# Nanobody mutants against a Planctomycetota PTS EIIA type-2 domain-containing protein

Target sequence: MSTLADLILPQHVAWLETRSKSEALSQLLQRLSQSRAVKDEAALRNAVLAREVLMSTGIGYGVAVPHAKIPTVESFVVAIGISPDGIDYTSAIDDAPVRLVVMIAGPDRAQEGYLTLLSTLMRFIKSEKGKILSSTTPEDVARLGRRYPVDLPPGALPAQPRSA

Starting nanobody (VHH), numbered sequentially: QVQLVESGGGLVQPGGSLRLSCAASGFTLEYYNTAWFRQAPGKEREGVSWLYAFFGTTTYVDSVKDRFTISRHNANNTVYLQMNMLKPEDTAIYYCAAREILGGDRPEGTFSYWGQGTQVTVSS

Here is the predicted structure of the unmutated complex.
Amino acid sequence: MSTLADLILPQHVAWLETRSKSEALSQLLQRLSQSRAVKDEAALRNAVLAREVLMSTGIGYGVAVPHAKIPTVESFVVAIGISPDGIDYTSAIDDAPVRLVVMIAGPDRAQEGYLTLLSTLMRFIKSEKGKILSSTTPEDVARLGRRYPVDLPPGALPAQPRSA
Amino acid sequence: QVQLVESGGGLVQPGGSLRLSCAASGFTLEYYNTAWFRQAPGKEREGVSWLYAFFGTTTYVDSVKDRFTISRHNANNTVYLQMNMLKPEDTAIYYCAAREILGGDRPEGTFSYWGQGTQVTVSS
Repeated sequence: MSTLADLILPQHVAWLETRSKSEALSQLLQRLSQSRAVKDEAALRNAVLAREVLMSTGIGYGVAVPHAKIPTVESFVVAIGISPDGIDYTSAIDDAPVRLVVMIAGPDRAQEGYLTLLSTLMRFIKSEKGKILSSTTPEDVARLGRRYPVDLPPGALPAQPRSA
Repeated sequence: QVQLVESGGGLVQPGGSLRLSCAASGFTLEYYNTAWFRQAPGKEREGVSWLYAFFGTTTYVDSVKDRFTISRHNANNTVYLQMNMLKPEDTAIYYCAAREILGGDRPEGTFSYWGQGTQVTVSS
């Protein structure tokens, strides 16, 4: 059974030491682009930034969810950025600086998988934000995802890496 | 295809109550921020109440705070506006609107889907 721990890998977790929205997004895009599922980094970067310019993904309470669905991402990938000092990020409902950024990239042909993942991520963030923000290692953050089953169609999950 | 359909409007006396419904088809409201807008005769359309789906947060303009309640029922894909202690100045066409769950940088935001509206009339 797949869980969020299959999507939120330790290498996709970063501590962001910037107040700049553009720098934070760039660092997370760099992390996501390390995934084999991301075939065109420039296309992903452009799509995430274009979506953000259309309407900010700051959702309040110190959380933002930048995202894109494009043909050159073969399966869902998620990155988590933690900024203890806060990022200057427009939000729909308050002026709180963003301390938790959850970036999602996925295929444009997997709308039902995207909605399922988003639903699971919503529960994860609601329940675990405090623990994520107080974590000190990427492994501890990624481990939190083990408690969150994610029922995605087989083609919507990243290929599992073999054990090293 | 994609539709929002409002219902529940009507004529009510001052101090009365109405419950507006907004049923969605063609998409799942659970994954969309929703809002109610209203437009009184001769006035610009204004936002009234917002439901931000991610945390379930609701907000209201001051003039309706503590009188109106927005809610969503996922099982029937419907968002509601419970309107209590209605006043003549609440008389308007009420519109339901929806946009993708994730954020905006403006108070009104950009909404992708709109209903056709339902009339609420509060007699003086």

All structures and effects here come from computational prediction and may not reflect real binding.

## Glu100Asp

In the computational screen, Glu100Asp is predicted to strengthen binding greatly. Glu100, in the binder's CDR3, has no stable contact with the target, whereas Asp100 forms a salt bridge with target Arg51. The charge is the same, so the shorter side chain probably just places it better. This mutant becomes the current lead.

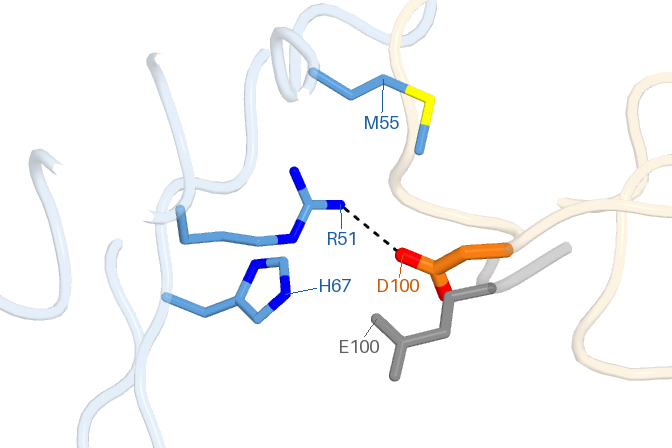
Glu100Asp near target Arg51, Met55 and His67, with the old side chain in gray, the new one in orange and target residues in blue. Throughout, dashed lines are the polar contacts of just the one model drawn; the discussion ignores those that don't recur across predictions.

## Phe54Trp

The Phe54Trp mutant's predicted affinity sinks far below that of the current lead. In CDR2, Phe54 rests against target Ile59, Met122 and Ile125, and its backbone hydrogen-bonds to target Lys126. With tryptophan the complex cannot be modelled reliably, perhaps because the indole is too large for this hydrophobic patch. Phe54 stays.

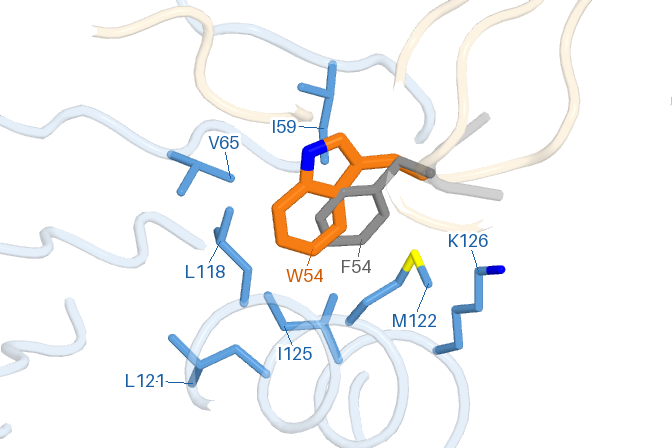
Phe54Trp with target Ile59, Met122, Ile125 and Lys126.

## Tyr31Phe

With Tyr31Phe, modelled affinity for the target increases. In the current lead, Tyr31 of CDR1 only grazes target Ser119, while Phe31 lies against target Leu115, Leu118 and Ser119. Removing the hydroxyl plausibly lets the ring settle onto this largely nonpolar helical surface. Binder Gly104 also gains a backbone-to-backbone hydrogen bond with target Ala92. The mutation is carried forward.

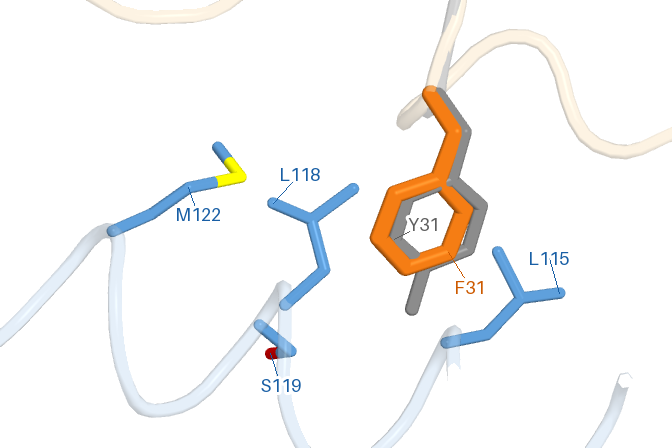
Tyr31Phe beside target Leu115, Leu118, Ser119 and Met122.

## Leu102Phe

Leu102Phe is expected to make the binder much less potent at binding than the current lead. Leu102, in CDR3, contacts target Val65, His67 and Leu118, and its backbone hydrogen-bonds to target Arg51. Phenylalanine keeps the side-chain contacts and adds target Thr57 and Ile59, but loses the hydrogen bond.

Elsewhere, binder Phe31 reaches target Met122 and binder Arg106 bonds to the backbone of target Ile93, while binder Arg99 and Asp105 both leave target Met55. The ring seems to displace the loop at a cost the new contacts do not repay. Leu102 is kept.

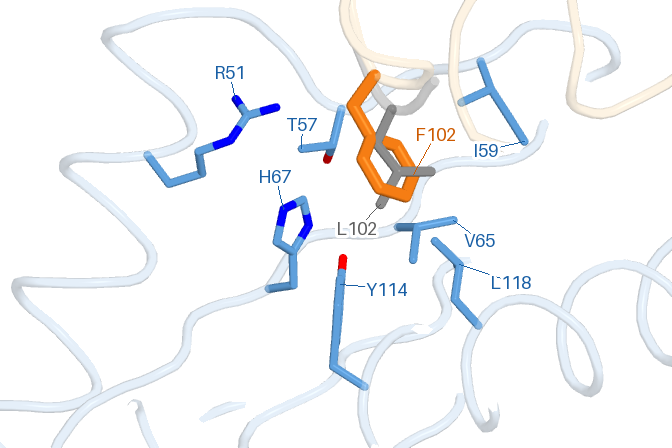
Leu102Phe among target Arg51, Thr57, Ile59, Val65, His67 and Leu118.

## Phe54Trp on the Phe31 background

Introducing Phe54Trp into the current lead, which now carries Phe31, sharply lowers its predicted affinity. As before, Phe54's hydrophobic contacts and backbone bond to target Lys126 give way to an uncertain binding mode. The CDR1 change does not appear to make room for an indole here, and the mutation is dropped.

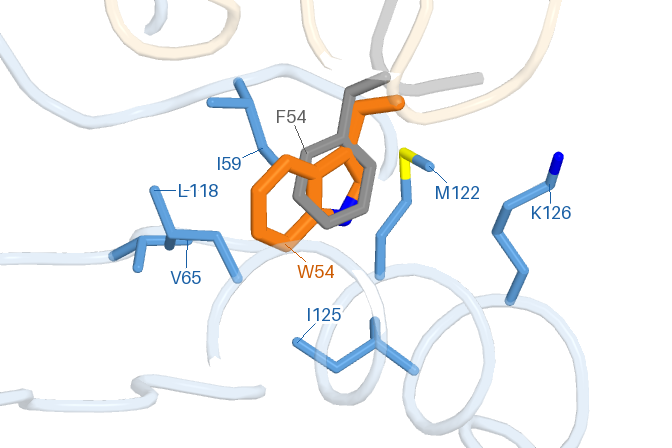
Phe54Trp with target Ile59, Val65, Met122, Ile125 and Lys126.

## Phe54Ile

Grafting Phe54Ile onto the current lead greatly loosens its modelled grip on the target. Isoleucine is also hydrophobic, yet the mutant has no dependable placement. Since both a larger aromatic and a smaller branched residue fare badly, the patch around target Ile59, Met122 and Ile125 probably selects for the shape of a phenyl ring. Phe54 remains.

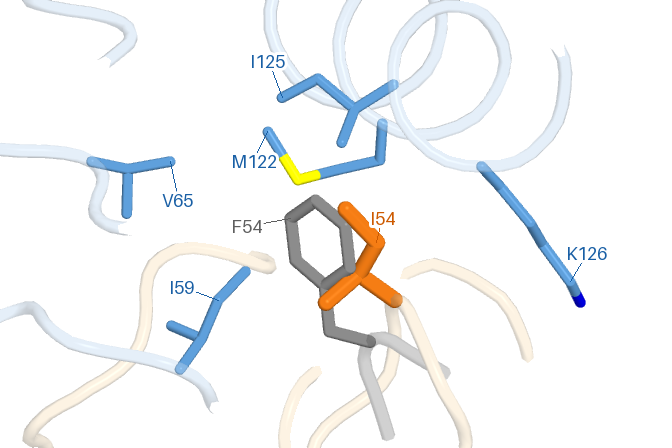
Phe54Ile next to target Ile59, Met122, Ile125 and Lys126.

## Phe31Leu

Phe31Leu is predicted to weaken binding substantially. Leucine keeps the contact with target Leu115 but loses Leu118 and Ser119, and binder Phe55 comes away from target Ile59. Taken with the tyrosine result, this suggests that the helix suits a broad, flat side chain without a polar tip. The current lead is unchanged.

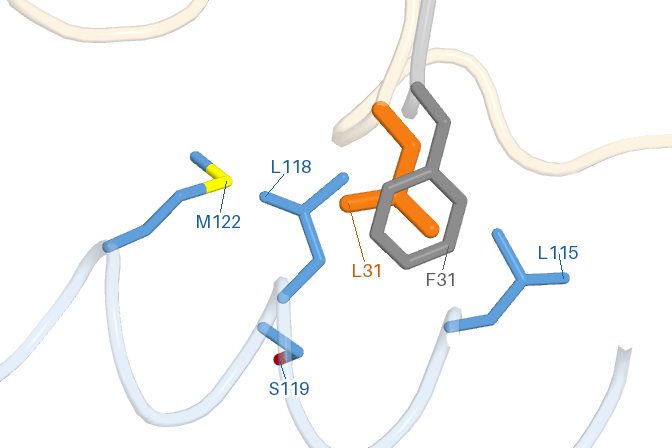
Phe31Leu beside target Leu115, Leu118 and Ser119.

## Gly104Ser

The Gly104Ser mutant's affinity is predicted to fall well below the current lead's. Gly104, in CDR3, makes backbone-to-backbone hydrogen bonds with target Ser56 and Ala92, and with serine the model finds no convincing complex. So close an approach may leave no space for a side chain, or may need backbone angles that favor glycine. Gly104 is retained.

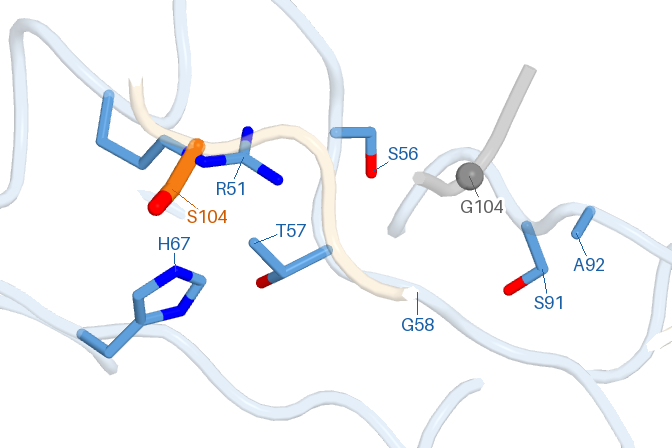
Gly104Ser, laid onto the earlier design's pose, near target Ser56, Gly58 and Ala92.

## Phe55Trp

Computed affinity for the target rises with Phe55Trp. In CDR2, Phe55 touches target Ile59, Tyr61, Val63 and Lys126. Tryptophan keeps all of these and adds a hydrogen bond to the backbone of Ile59, presumably through the indole NH, a donor that phenylalanine lacks. Neighboring binder Phe54 also comes to rest against target Lys126. This mutant becomes the current lead.

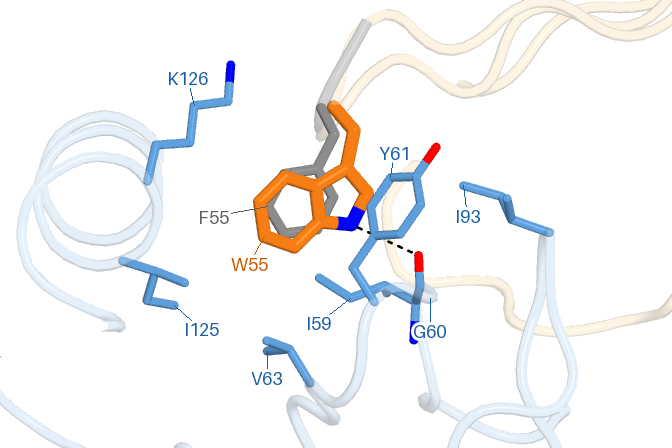
Phe55Trp among target Ile59, Tyr61, Val63 and Lys126.

## Trp55Ser

Trp55Ser is expected to leave the binder far less potent at binding than the current lead, and the mutant cannot be placed on the target with confidence. Serine can donate a hydrogen bond, but it is probably too short to reach the backbone of target Ile59 or to cover the surface that both aromatic residues occupy. Trp55 stays.

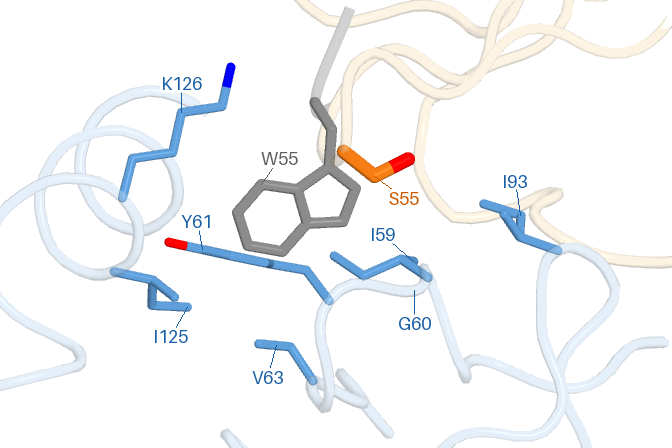
Trp55Ser with target Ile59, Tyr61, Val63 and Lys126.

## Arg106Tyr

Introducing Arg106Tyr lowers the binder's predicted affinity by a wide margin. Arg106, in CDR3, forms a salt bridge with target Asp95, whereas the uncharged tyrosine finds no lasting partner. Binder Trp55 also shifts, gaining a hydrogen bond to the backbone of target Gly60 and losing its packing against Ile59. The missing charge pair is the likeliest cause, and Arg106 is kept.

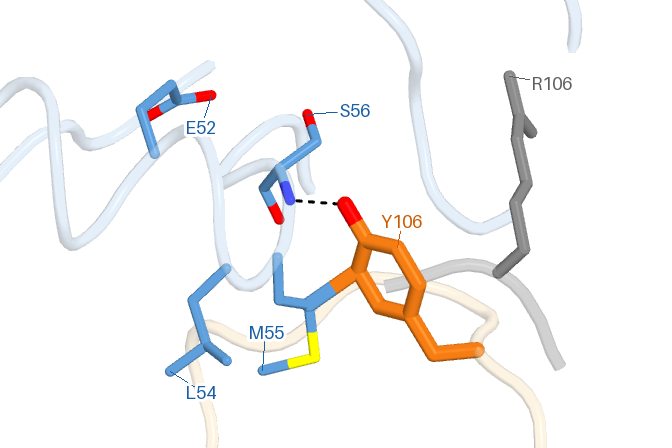
Arg106Tyr, with the old binder laid onto the new pose, near target Glu52, Leu54, Met55 and Ser56.

## Ile101Trp

Grafting Ile101Trp onto the current lead markedly loosens its predicted hold. Ile101, in CDR3, sits against target Met122. Tryptophan keeps that contact and adds target Ile59, while binder Trp55 gains a bond to the backbone of target Gly60. These contacts do not explain the drop, though crowding near binder Phe54 and Trp55 is possible. The mutation is discarded.

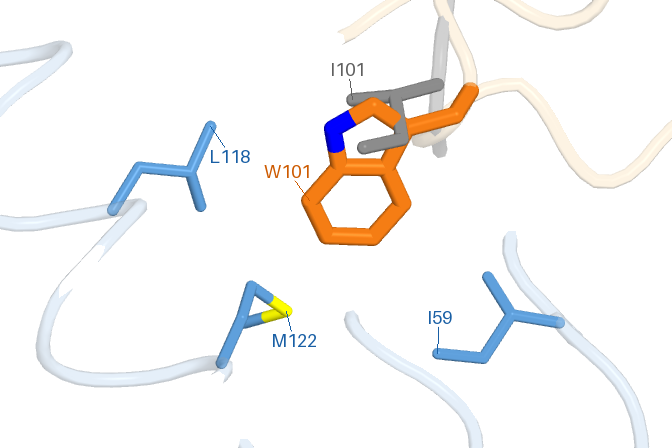
Ile101Trp near target Ile59, Leu118 and Met122.

## Tyr52His

The screen predicts much weaker binding for Tyr52His. Tyr52, in CDR2, leans on target Ala92 and Ile93, and the histidine mutant has no well-defined binding mode. A smaller, more polar ring may cover these nonpolar loop residues poorly. Tyr52 remains.

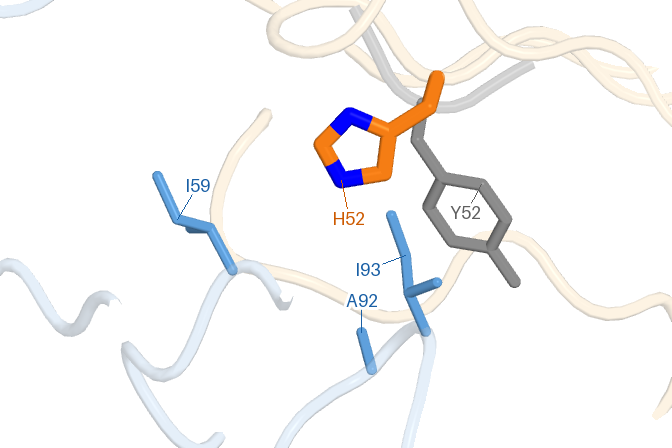
Tyr52His beside target Ile59, Ala92 and Ile93.

## Asp105Asn

The Asp105Asn mutant's affinity probably slips below the current lead's in the model. Asp105, in CDR3, lies against target Met55, while asparagine only brushes target Met55, Ser56, Ser91 and Ala92. Binder Arg106 loses its salt bridge with target Asp95, and binder Trp55 trades packing against target Ile59 for a bond to the Gly60 backbone. The aspartate's charge may help hold the loop and its neighboring arginine in position. Asp105 is retained.

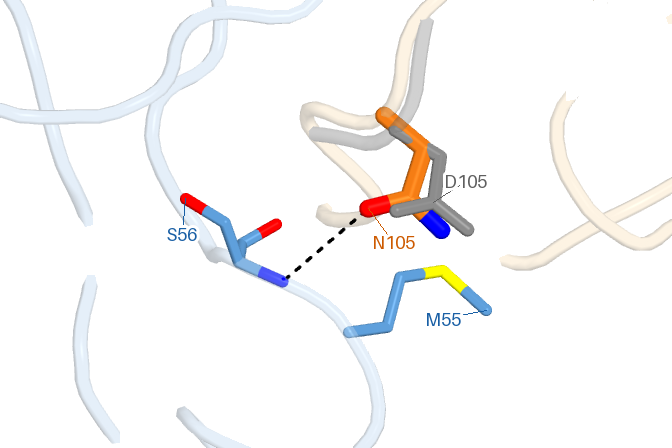
Asp105Asn next to target Met55 and Ser56.

## Tyr52Trp

With Tyr52Trp, predicted affinity decreases steeply. Tryptophan keeps target Ile93 but loses Ala92. Binder Trp55 gains contact with target Gly60, but the hydrogen bond from binder Thr57 to target Tyr61 disappears, as does the salt bridge from binder Arg106 to target Asp95. Given the histidine result, tyrosine seems to be the size that covers this spot without disturbing nearby contacts. The current lead stands.

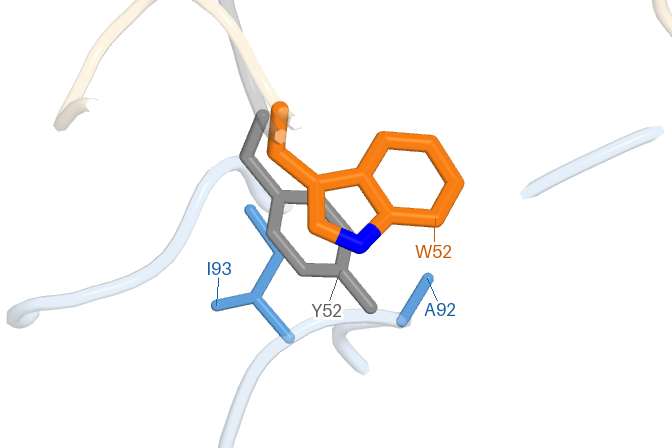
Tyr52Trp with target Ala92 and Ile93.

## Final design

The best design is Tyr31Phe+Phe55Trp+Glu100Asp, which has a confidently modelled interface and is predicted to bind far better than the starting nanobody.

Final sequence: QVQLVESGGGLVQPGGSLRLSCAASGFTLEFYNTAWFRQAPGKEREGVSWLYAFWGTTTYVDSVKDRFTISRHNANNTVYLQMNMLKPEDTAIYYCAARDILGGDRPEGTFSYWGQGTQVTVSS

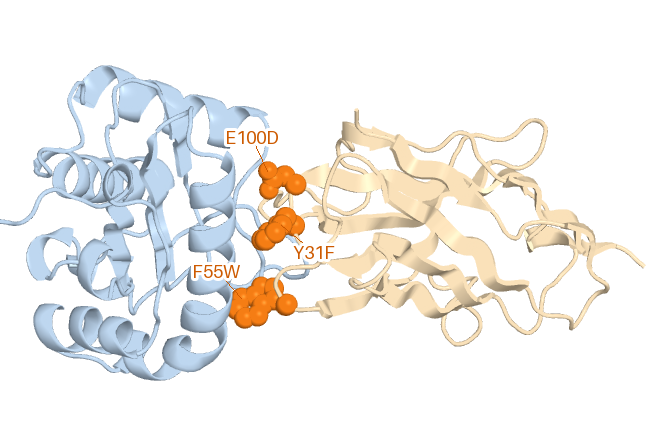
The final complex, with the target in pale blue, the binder in pale orange and the side chains that differ from the start as orange spheres.

## What the target wants

The predictions favor closely fitted aromatic residues in the binder's CDR1 and CDR2. Phe31 suits the target helix at Leu115 and Ser119, Tyr52 covers target Ala92 and Ile93, and Phe54 fits against target Ile59, Met122, Ile125 and Lys126. Position 55 does best with tryptophan, which combines a broad ring with a hydrogen bond to the target's Ile59 backbone. Binder Thr57, never varied, adds a hydrogen bond to target Tyr61.

In CDR3, the models favor aliphatic residues at 101 and 102, facing target Met122 and the Val65, His67 and Leu118 patch respectively. They also favor glycine at 104 for backbone pairing, aspartate at 105 beside target Met55, and arginine at 106 opposite target Asp95. Aspartate is preferred to glutamate at 100, although its salt bridge with target Arg51 does not show in the final model, so the reason is uncertain.

The predictions argue against extra bulk at binder positions 52, 54, 101, 102 and 104, smaller side chains at 31, 52, 54 and 55, and loss of charge at 105 or 106. Added contacts alone are a poor guide: the favored mutations are conservative ones that refine the fit while preserving the existing hydrogen bonds and salt bridges.